How can a small helical protein cover a surface where exposed tryptophans and leucines lie among charged side chains? It must bury the greasy groups while leaving the polar ones with partners or water. That is the problem this site on a Nudix hydrolase domain-containing protein from Dikarya poses for an 80-residue minibinder. Every structure and binding effect here is computed, not measured.

Target: MSAPAPKIRRIGALDPSEAKWTELRKIEWTDQDGKDRVWEAAARKTRGKGGVDAVAIAPILRHPSRPPQTMVILQYRPPVEAFCVEFPAGLIDEGETPEQAAVRELKEETGYEGKVCDLSPVLPNQPALTNANIQIATIEVQLKEGDKEPEQHLDEGEHIERIIVPLDELYDKLQGMLRMPYMAKLKLFHWAAGLHWARRLGVKG

Starting binder: GFEEFERYANRMLYVFVRLESFAPFDDLSDEFYEFLERLEEARKNGEISEEEMREMFEEALDGLEEIAEEYEEERREEQQ

Backbone model:
Amino acid sequence: MSAPAPKIRRIGALDPSEAKWTELRKIEWTDQDGKDRVWEAAARKTRGKGGVDAVAIAPILRHPSRPPQTMVILQYRPPVEAFCVEFPAGLIDEGETPEQAAVRELKEETGYEGKVCDLSPVLPNQPALTNANIQIATIEVQLKEGDKEPEQHLDEGEHIERIIVPLDELYDKLQGMLRMPYMAKLKLFHWAAGLHWARRLGVKG
Amino acid sequence: GFEEFERYANRMLYVFVRLESFAPFDDLSDEFYEFLERLEEARKNGEISEEEMREMFEEALDGLEEIAEEYEEERREEQQ
């Protein structure tokens, strides 16, 4: 065993003056009954003027001689104290479109380059807890026979494993990983389930 | 090219993210997946045909999308 595993050293209250990325908000609102209420929420400090925090990527790797594949990432997430299987994703930089951010993040995290062929509406991420939002970009990557896997170019402190999976095996792969100390992000699970059920229930491609 | 089952994957992903933003739908995806499992079991048992199963899947997914649109429209009207 050559690399140390991630571990949590301490969890405690975060002093607002020390917070770099997140702030707490008190939301005073009036509900449908006309009653005044308070909702506690978290917000990213980094949202740009475009109004969308992040992009996630559903990559589709097309091969000339074999079935299409996708790519997911495995990343340790301290808040849930587990490795999570996720779409490749990242924050949208100021001045970028969501499409530009998606192409850049895919290349940075996986090394692959492709073209956006679908972009979701702006979607909430966990609206009971945060105003964080996301768009999901489907990116087609056209590979050629004999292409080598590209190198990753991760930022300092990023530890992301990429996993290439045939599209028609993704659902079973995720189900197998959940029997281990892994978690899957809900959005990825819904996409995998959609691939699985559309095929099984007779939708033709 | 972008295949039909890949479009359905996006539809399912998008509709559940949309619906899960509304409180009464917190568990809806679990219920929907259980429904799909029952549809497949019914087909295996001969209770419905493959065509009936496909139609029921499509109708259910269309229904979820209509619910999402209805709630989003109500939200926009309340914000005017």
């Amino acid at each position: 065993m050559s690399a140390p595993a991630p571990k949590i050293r301490r969890i405690g209250a975060l002093d607002p003056s020390e917070a770099k990325w997140t702030e707490l908000r008190k939301i005073e609102w009036t509900d449908q009954d006309g009653k005044d209420r308070v909702w506690e929420a978290a917000a990213r400090k980094t949202r740009g003027k475009g109004g969308v925090d992040a992009v996630a990527i559903a990559p589709i790797l097309r091969h000339p001689s074999r079935p299409p594949q996708t790519m997911v990432i495995l990343q340790y997430r301290p808040p849930v104290e587990a490795f999570c299987v996720e779409f490749p994703a990242g924050l949208i930089d100021e001045g970028e479109t969501p499409e530009q951010a998606a192409v850049r993040e895919l290349k940075e995290e996986t090394g692959y380059e492709g073209k956006v062929c679908d972009l979701s509406p702006v979607l909430p991420n966990q609206p009971a807890l945060t105003n964080a939002n996301i768009q999901i970009a489907t990116i087609e990557v056209q590979l050629k026979e004999g292409d080598k896997e590209p190198e990753q170019h991760l930022d300092e402190g990023e530890h992301i494993e990429r996993i290439i999976v045939p599209l028609d095996e993704l659902y079973d792969k995720l189900q197998g990983m959940l029997r281990m100390p892994y978690m899957a992000k809900l959005k990825l699970f819904h996409w995998a389930a959609g691939l699985h059920w559309a095929r099984r229930l007779g939708v033709k491609g | 090219g972008f295949e039909e089952f890949e479009r359905y994957a996006n539809r399912m992903l998008y509709v559940f993210v949309r619906l899960e933003s509304f409180a009464p739908f917190d568990d809806l995806s679990d219920e929907f997946y259980e429904f799909l499992e029952r549809l497949e079991e019914a087909r295996k048992n001969g209770e419905i045909s493959e065509e009936e199963m496909r139609e029921m899947f499509e109708e259910a997914l269309d229904g979820l999308e209509e619910i999402a649109e209805e709630y989003e429209e109500e939200r926009r009207e309340e914000q005017q």

Each variant is compared with the template, the best design so far. Mutations are always in the binder, and the residues they contact belong to the target.

Do glutamate 20 to glutamine and glutamate 37 to phenylalanine improve binding? No, predicted binding is far worse. In the template, Glu20 on the first helix hydrogen-bonds to His190, and Glu37 on the second lies against Trp197. The variant has no reliable placement, so its contacts cannot explain the loss.

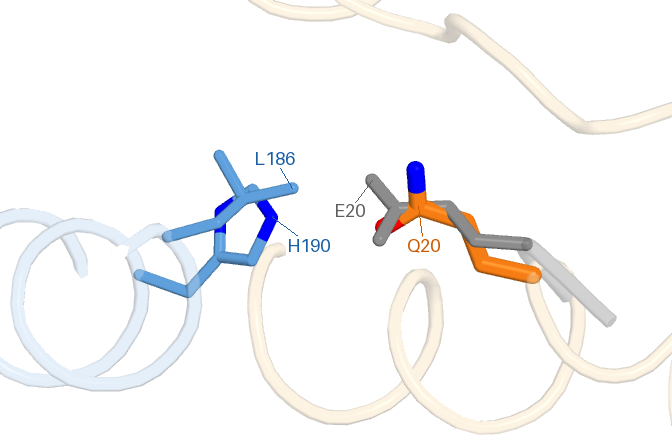
Glutamate 20 to glutamine near Leu186 and His190, with the variant overlaid on the template's pose (old side chain gray, new orange, target blue). These views use one predicted model apiece and draw its polar contacts as dashes; only those that persist from model to model count as bonds in the text.

Are phenylalanine 5 to glutamine and leucine 13 to methionine, both in the first helix, likely to strengthen binding? Yes, likely. Gln5 gives up the ring's contacts with Leu195 and Gly205, but stays beside Arg199, reaches Ala198 and hydrogen-bonds to the backbone of Val203. Flexible Met13 keeps leucine's neighbors, Phe87, Ile136, Lys187 and Trp191, and adds His190. Either could explain the gain, and this variant becomes the template.

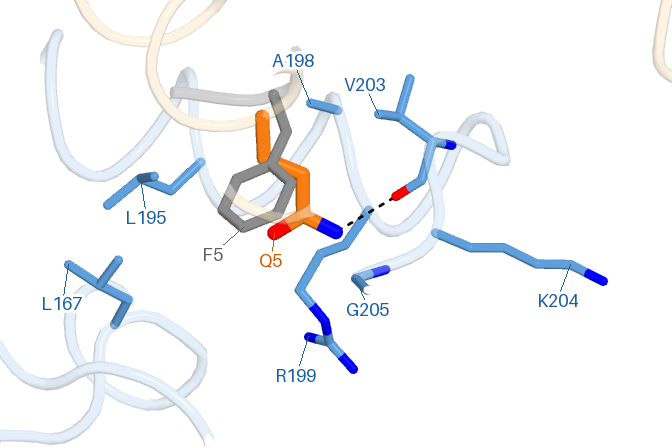
Phenylalanine 5 to glutamine among Leu195, Ala198, Arg199 and Val203.

How do methionine 13 to tyrosine and glutamate 50 to serine compare with the template? They probably underperform it by a wide margin. Tyr13 reaches Leu123 but loses Phe87 and Trp191, suggesting that a rigid ring fits poorly here. Ser50, on the third helix, loses only a glancing contact with Gly202.

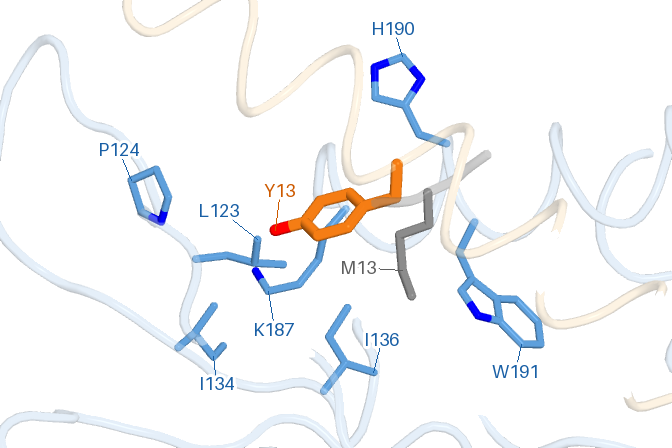
Methionine 13 to tyrosine near Leu123, Ile136, His190 and Trp191.

Do phenylalanine 2 to threonine and glutamate 6 to isoleucine make the binder hold better? No, predicted binding stays about the same. In the opening loop, the smaller Thr2 keeps Pro68 but leaves Pro67 and Gly205. On the first helix, Ile6 still touches Ile60 and Leu167 but forfeits the salt bridge to Arg62, which therefore seems dispensable.

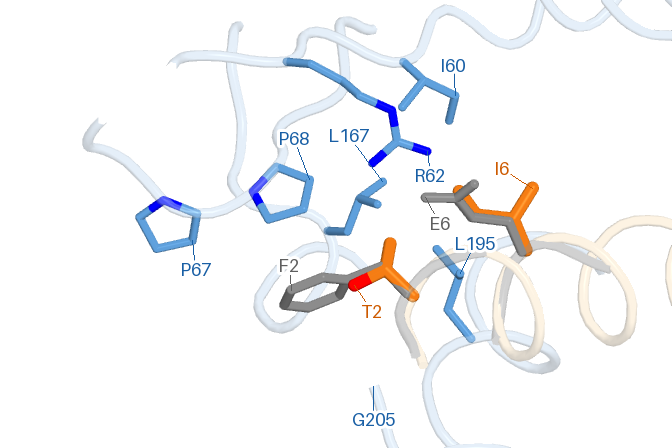
Phenylalanine 2 to threonine and glutamate 6 to isoleucine near Ile60, Arg62, Pro68 and Leu167.

Are glutamate 4 to leucine and serine 21 to alanine likely to strengthen binding? No, they are probably neutral. At opposite ends of the first helix's contact face, Leu4 meets Val203 as glutamate did, and Ala21 adds Pro127 to serine's contact with Pro124. Making these edges greasier apparently earns little.

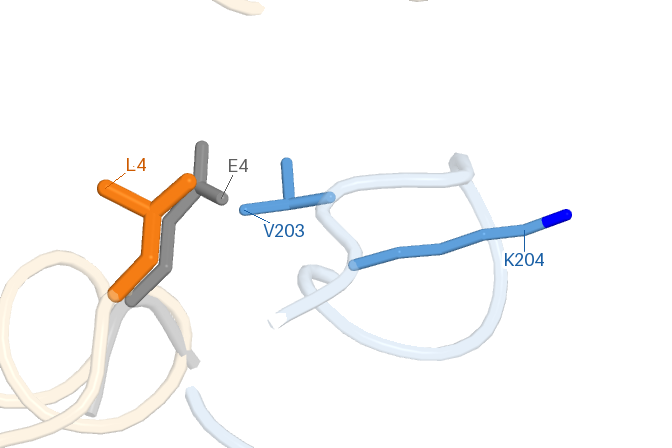
Glutamate 4 to leucine beside Val203 and Lys204.

How does the binder fare with methionine 13 to tyrosine and glutamate 20 to isoleucine? It probably falls far short of the template. Tyr13 again loses Phe87, this time along with His190. Ile20 settles against Leu186, which glutamate only grazed, but cannot hydrogen-bond to His190. The repeated loss casts suspicion on tyrosine, though it is never tested alone.

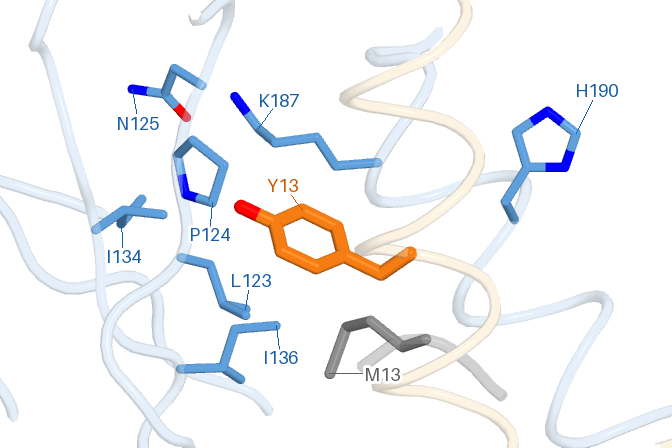
Methionine 13 to tyrosine near Leu123, Ile136, Lys187 and His190.

Do glutamine 5 to glutamate and phenylalanine 16 to aspartate improve binding? No, the prediction is far worse. Glutamate lacks the amide that can donate a hydrogen bond to the Val203 backbone, and aspartate puts a charge where a first-helix ring rested on His190. Both are plausible causes, but the model finds no trustworthy arrangement to check them against.

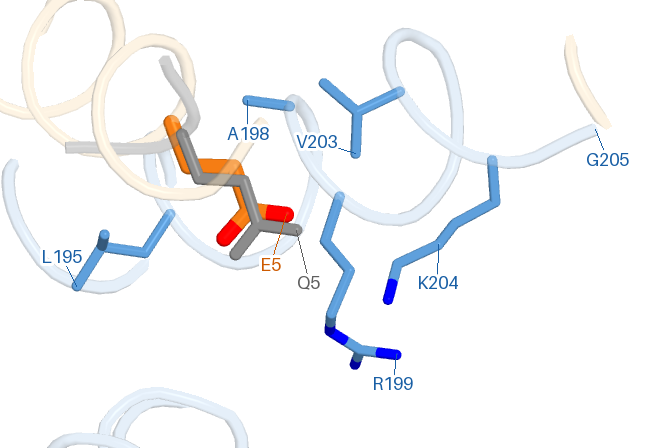
Glutamine 5 to glutamate near Ala198, Arg199 and Val203.

Are alanine 9 to valine and arginine 54 to histidine likely to tighten binding? No, they probably weaken it greatly. Val9, in the first helix, keeps alanine's neighbors Trp191, Gly194 and Leu195. His54, in the third, turns a faint contact into hydrogen bonds with the Leu201 and Gly202 backbone. These contacts do not explain the drop, though a branched side chain may crowd position 9.

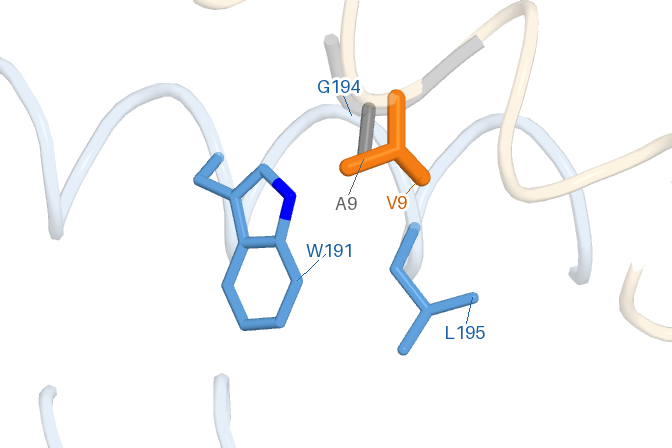
Alanine 9 to valine against Trp191, Gly194 and Leu195.

How do alanine 9 to tyrosine and glutamate 78 to tryptophan measure up? They probably underperform the template severely. Tyr9 reaches Ile60 but loses Gly194, while Trp78, late in the third helix, firms up a slight contact with Gln32. Together with the valine result, this suggests that the helices meet too closely at position 9 for extra bulk.

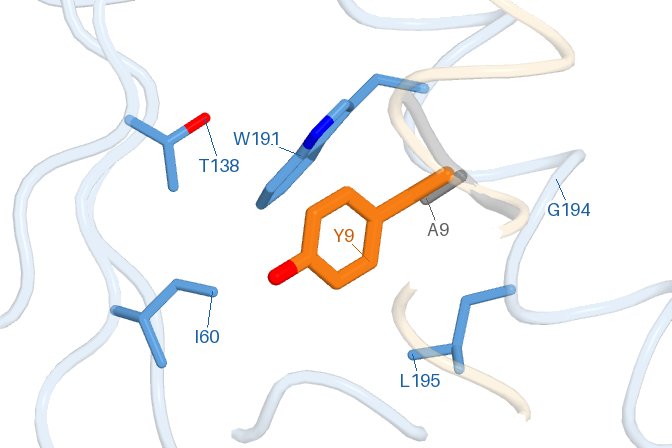
Alanine 9 to tyrosine near Ile60, Trp191, Gly194 and Leu195.

Do glutamate 37 to tryptophan and glutamate 50 to glycine improve binding? No, predicted binding is worse. Trp37 keeps Trp197 and adds Arg200, but the binder's Tyr33 loses its own contact with Trp197, so the new ring may displace a useful one. Gly50 gives up the brush with Gly202 and could also loosen its helix.

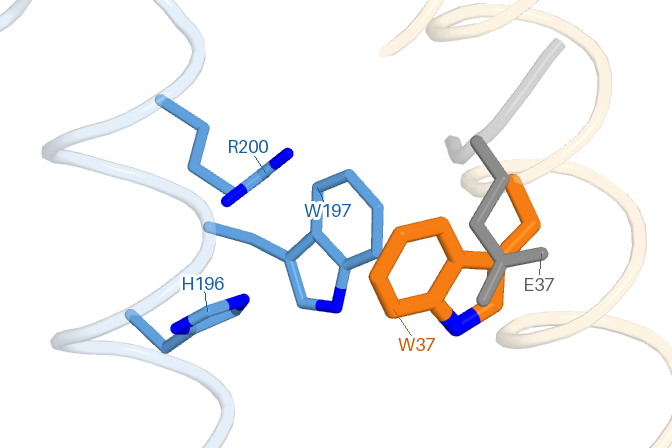
Glutamate 37 to tryptophan beside Trp197 and Arg200.

Are phenylalanine 2 to tyrosine and glutamate 3 to tyrosine likely to strengthen binding? No, they are probably neutral. Tyr2 retains Pro67 and Pro68. Tyr3 removes a negative charge near Glu140 and hydrogen-bonds to Arg62. That looks helpful, but a mobile terminal loop may gain little from such contacts.

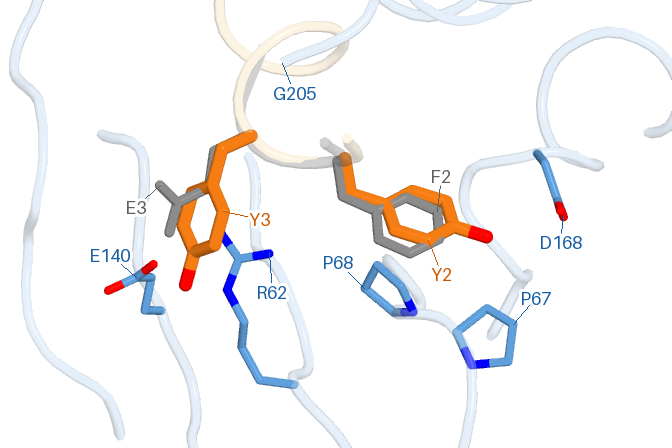
Phenylalanine 2 to tyrosine and glutamate 3 to tyrosine near Arg62, Pro67, Pro68 and Glu140.

How do glutamate 6 to isoleucine and tyrosine 33 to leucine compare with the template? They probably underperform it. Ile6 now touches only Ile60. On the second helix, Leu33 keeps Phe189 but loses Ala193, Trp197 and His190, including tyrosine's hydrogen bond to the histidine. Since Ile6 was tolerated earlier, losing the tyrosine is the likelier cause.

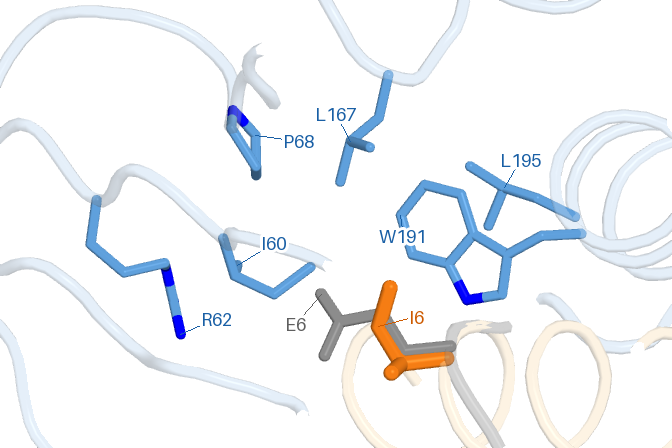
Glutamate 6 to isoleucine near Ile60, Arg62 and Leu167.

Do phenylalanine 2 to methionine and tyrosine 14 to lysine improve binding? No, predicted binding is about unchanged. Met2 moves from the prolines to Cys117, Asp118 and Thr138. On the first helix, Lys14 loses Ile136 but replaces tyrosine's hydrogen bond to Asp118 with a salt bridge, apparently a fair exchange.

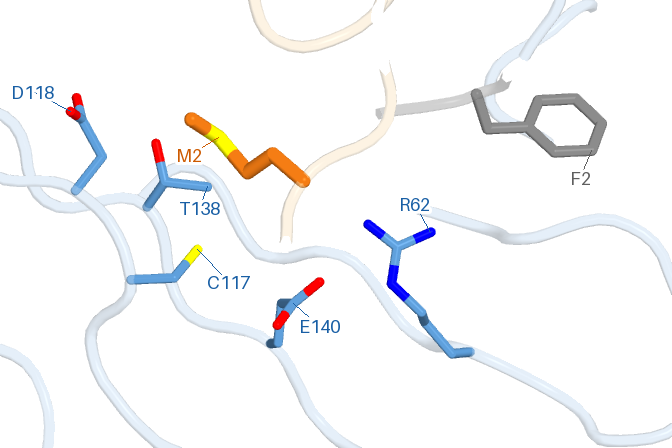
Phenylalanine 2 to methionine near Cys117, Asp118 and Thr138, with the old binder overlaid on the new pose.

Are serine 21 to glutamate and tyrosine 33 to arginine likely to strengthen binding? No, they probably weaken it sharply. Glu21 trades Pro124 for Pro127. Arg33 merely grazes Trp197, abandoning Phe189, His190 and Ala193. As with leucine, the loss suggests that this patch suits a flat ring bearing a hydroxyl.

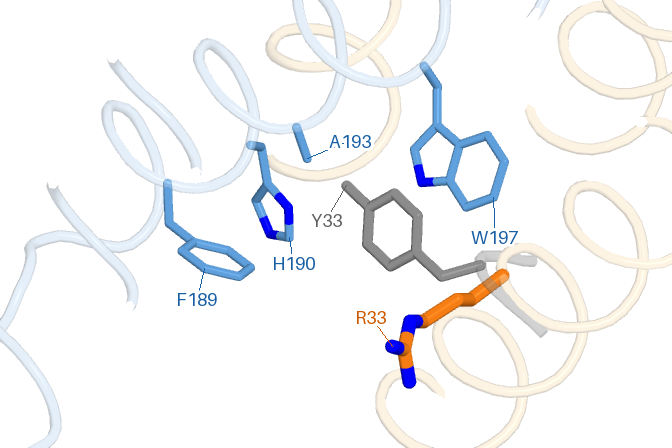
Tyrosine 33 to arginine near Phe189, His190, Ala193 and Trp197.

How does the binder fare with glutamate 3 to aspartate and methionine 12 to isoleucine? It probably outperforms the template. Asp3 touches Gly205 and no longer sits close to the like charge of Glu140. Compact Ile12, in the first helix, keeps Gly194 and releases Ala193. The loop also shifts, bringing the binder's Phe2 to Ile60 and Asp118. Tyr3 relieved the same repulsion without a gain, so that relief alone may not explain the result. Both mutations are kept.

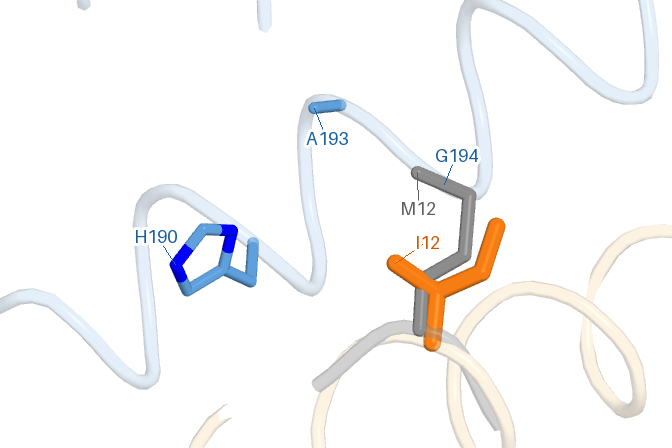
Methionine 12 to isoleucine near His190, Ala193 and Gly194.

This variant is the best overall. It carries Asp3, Gln5, Ile12 and Met13, has a confidently modelled interface, and is predicted to bind far better than the starting design.

Final binder: GFDEQERYANRIMYVFVRLESFAPFDDLSDEFYEFLERLEEARKNGEISEEEMREMFEEALDGLEEIAEEYEEERREEQQ

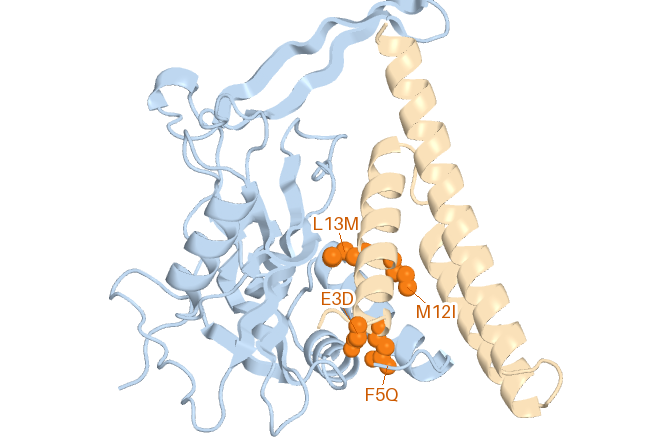
The final complex, with the target pale blue, the binder pale orange and side chains changed from the start as orange spheres.

What does this target want? Mutations came in pairs, so each preference is an inference. Along the binder's first helix, the predictions favor a small alanine at 9 against Trp191 and Gly194, a flexible nonpolar chain at 13 reaching Phe87, and a compact one at 12. They also favor glutamine at 5 for the Val203 backbone, and accept tyrosine or lysine at 14 for Asp118. Asn10, never varied, hydrogen-bonds to Asp118, Thr138 and Trp191.

Around the target's His190 and Trp197, the predictions favor keeping the binder's Phe16, Glu20 and especially Tyr33. Positions 2, 3, 4 and 6 appear more forgiving. The changes to avoid are added bulk at 9, tyrosine at 13, aromatic rings at 37, and the paired introduction of acids at 5 and 16.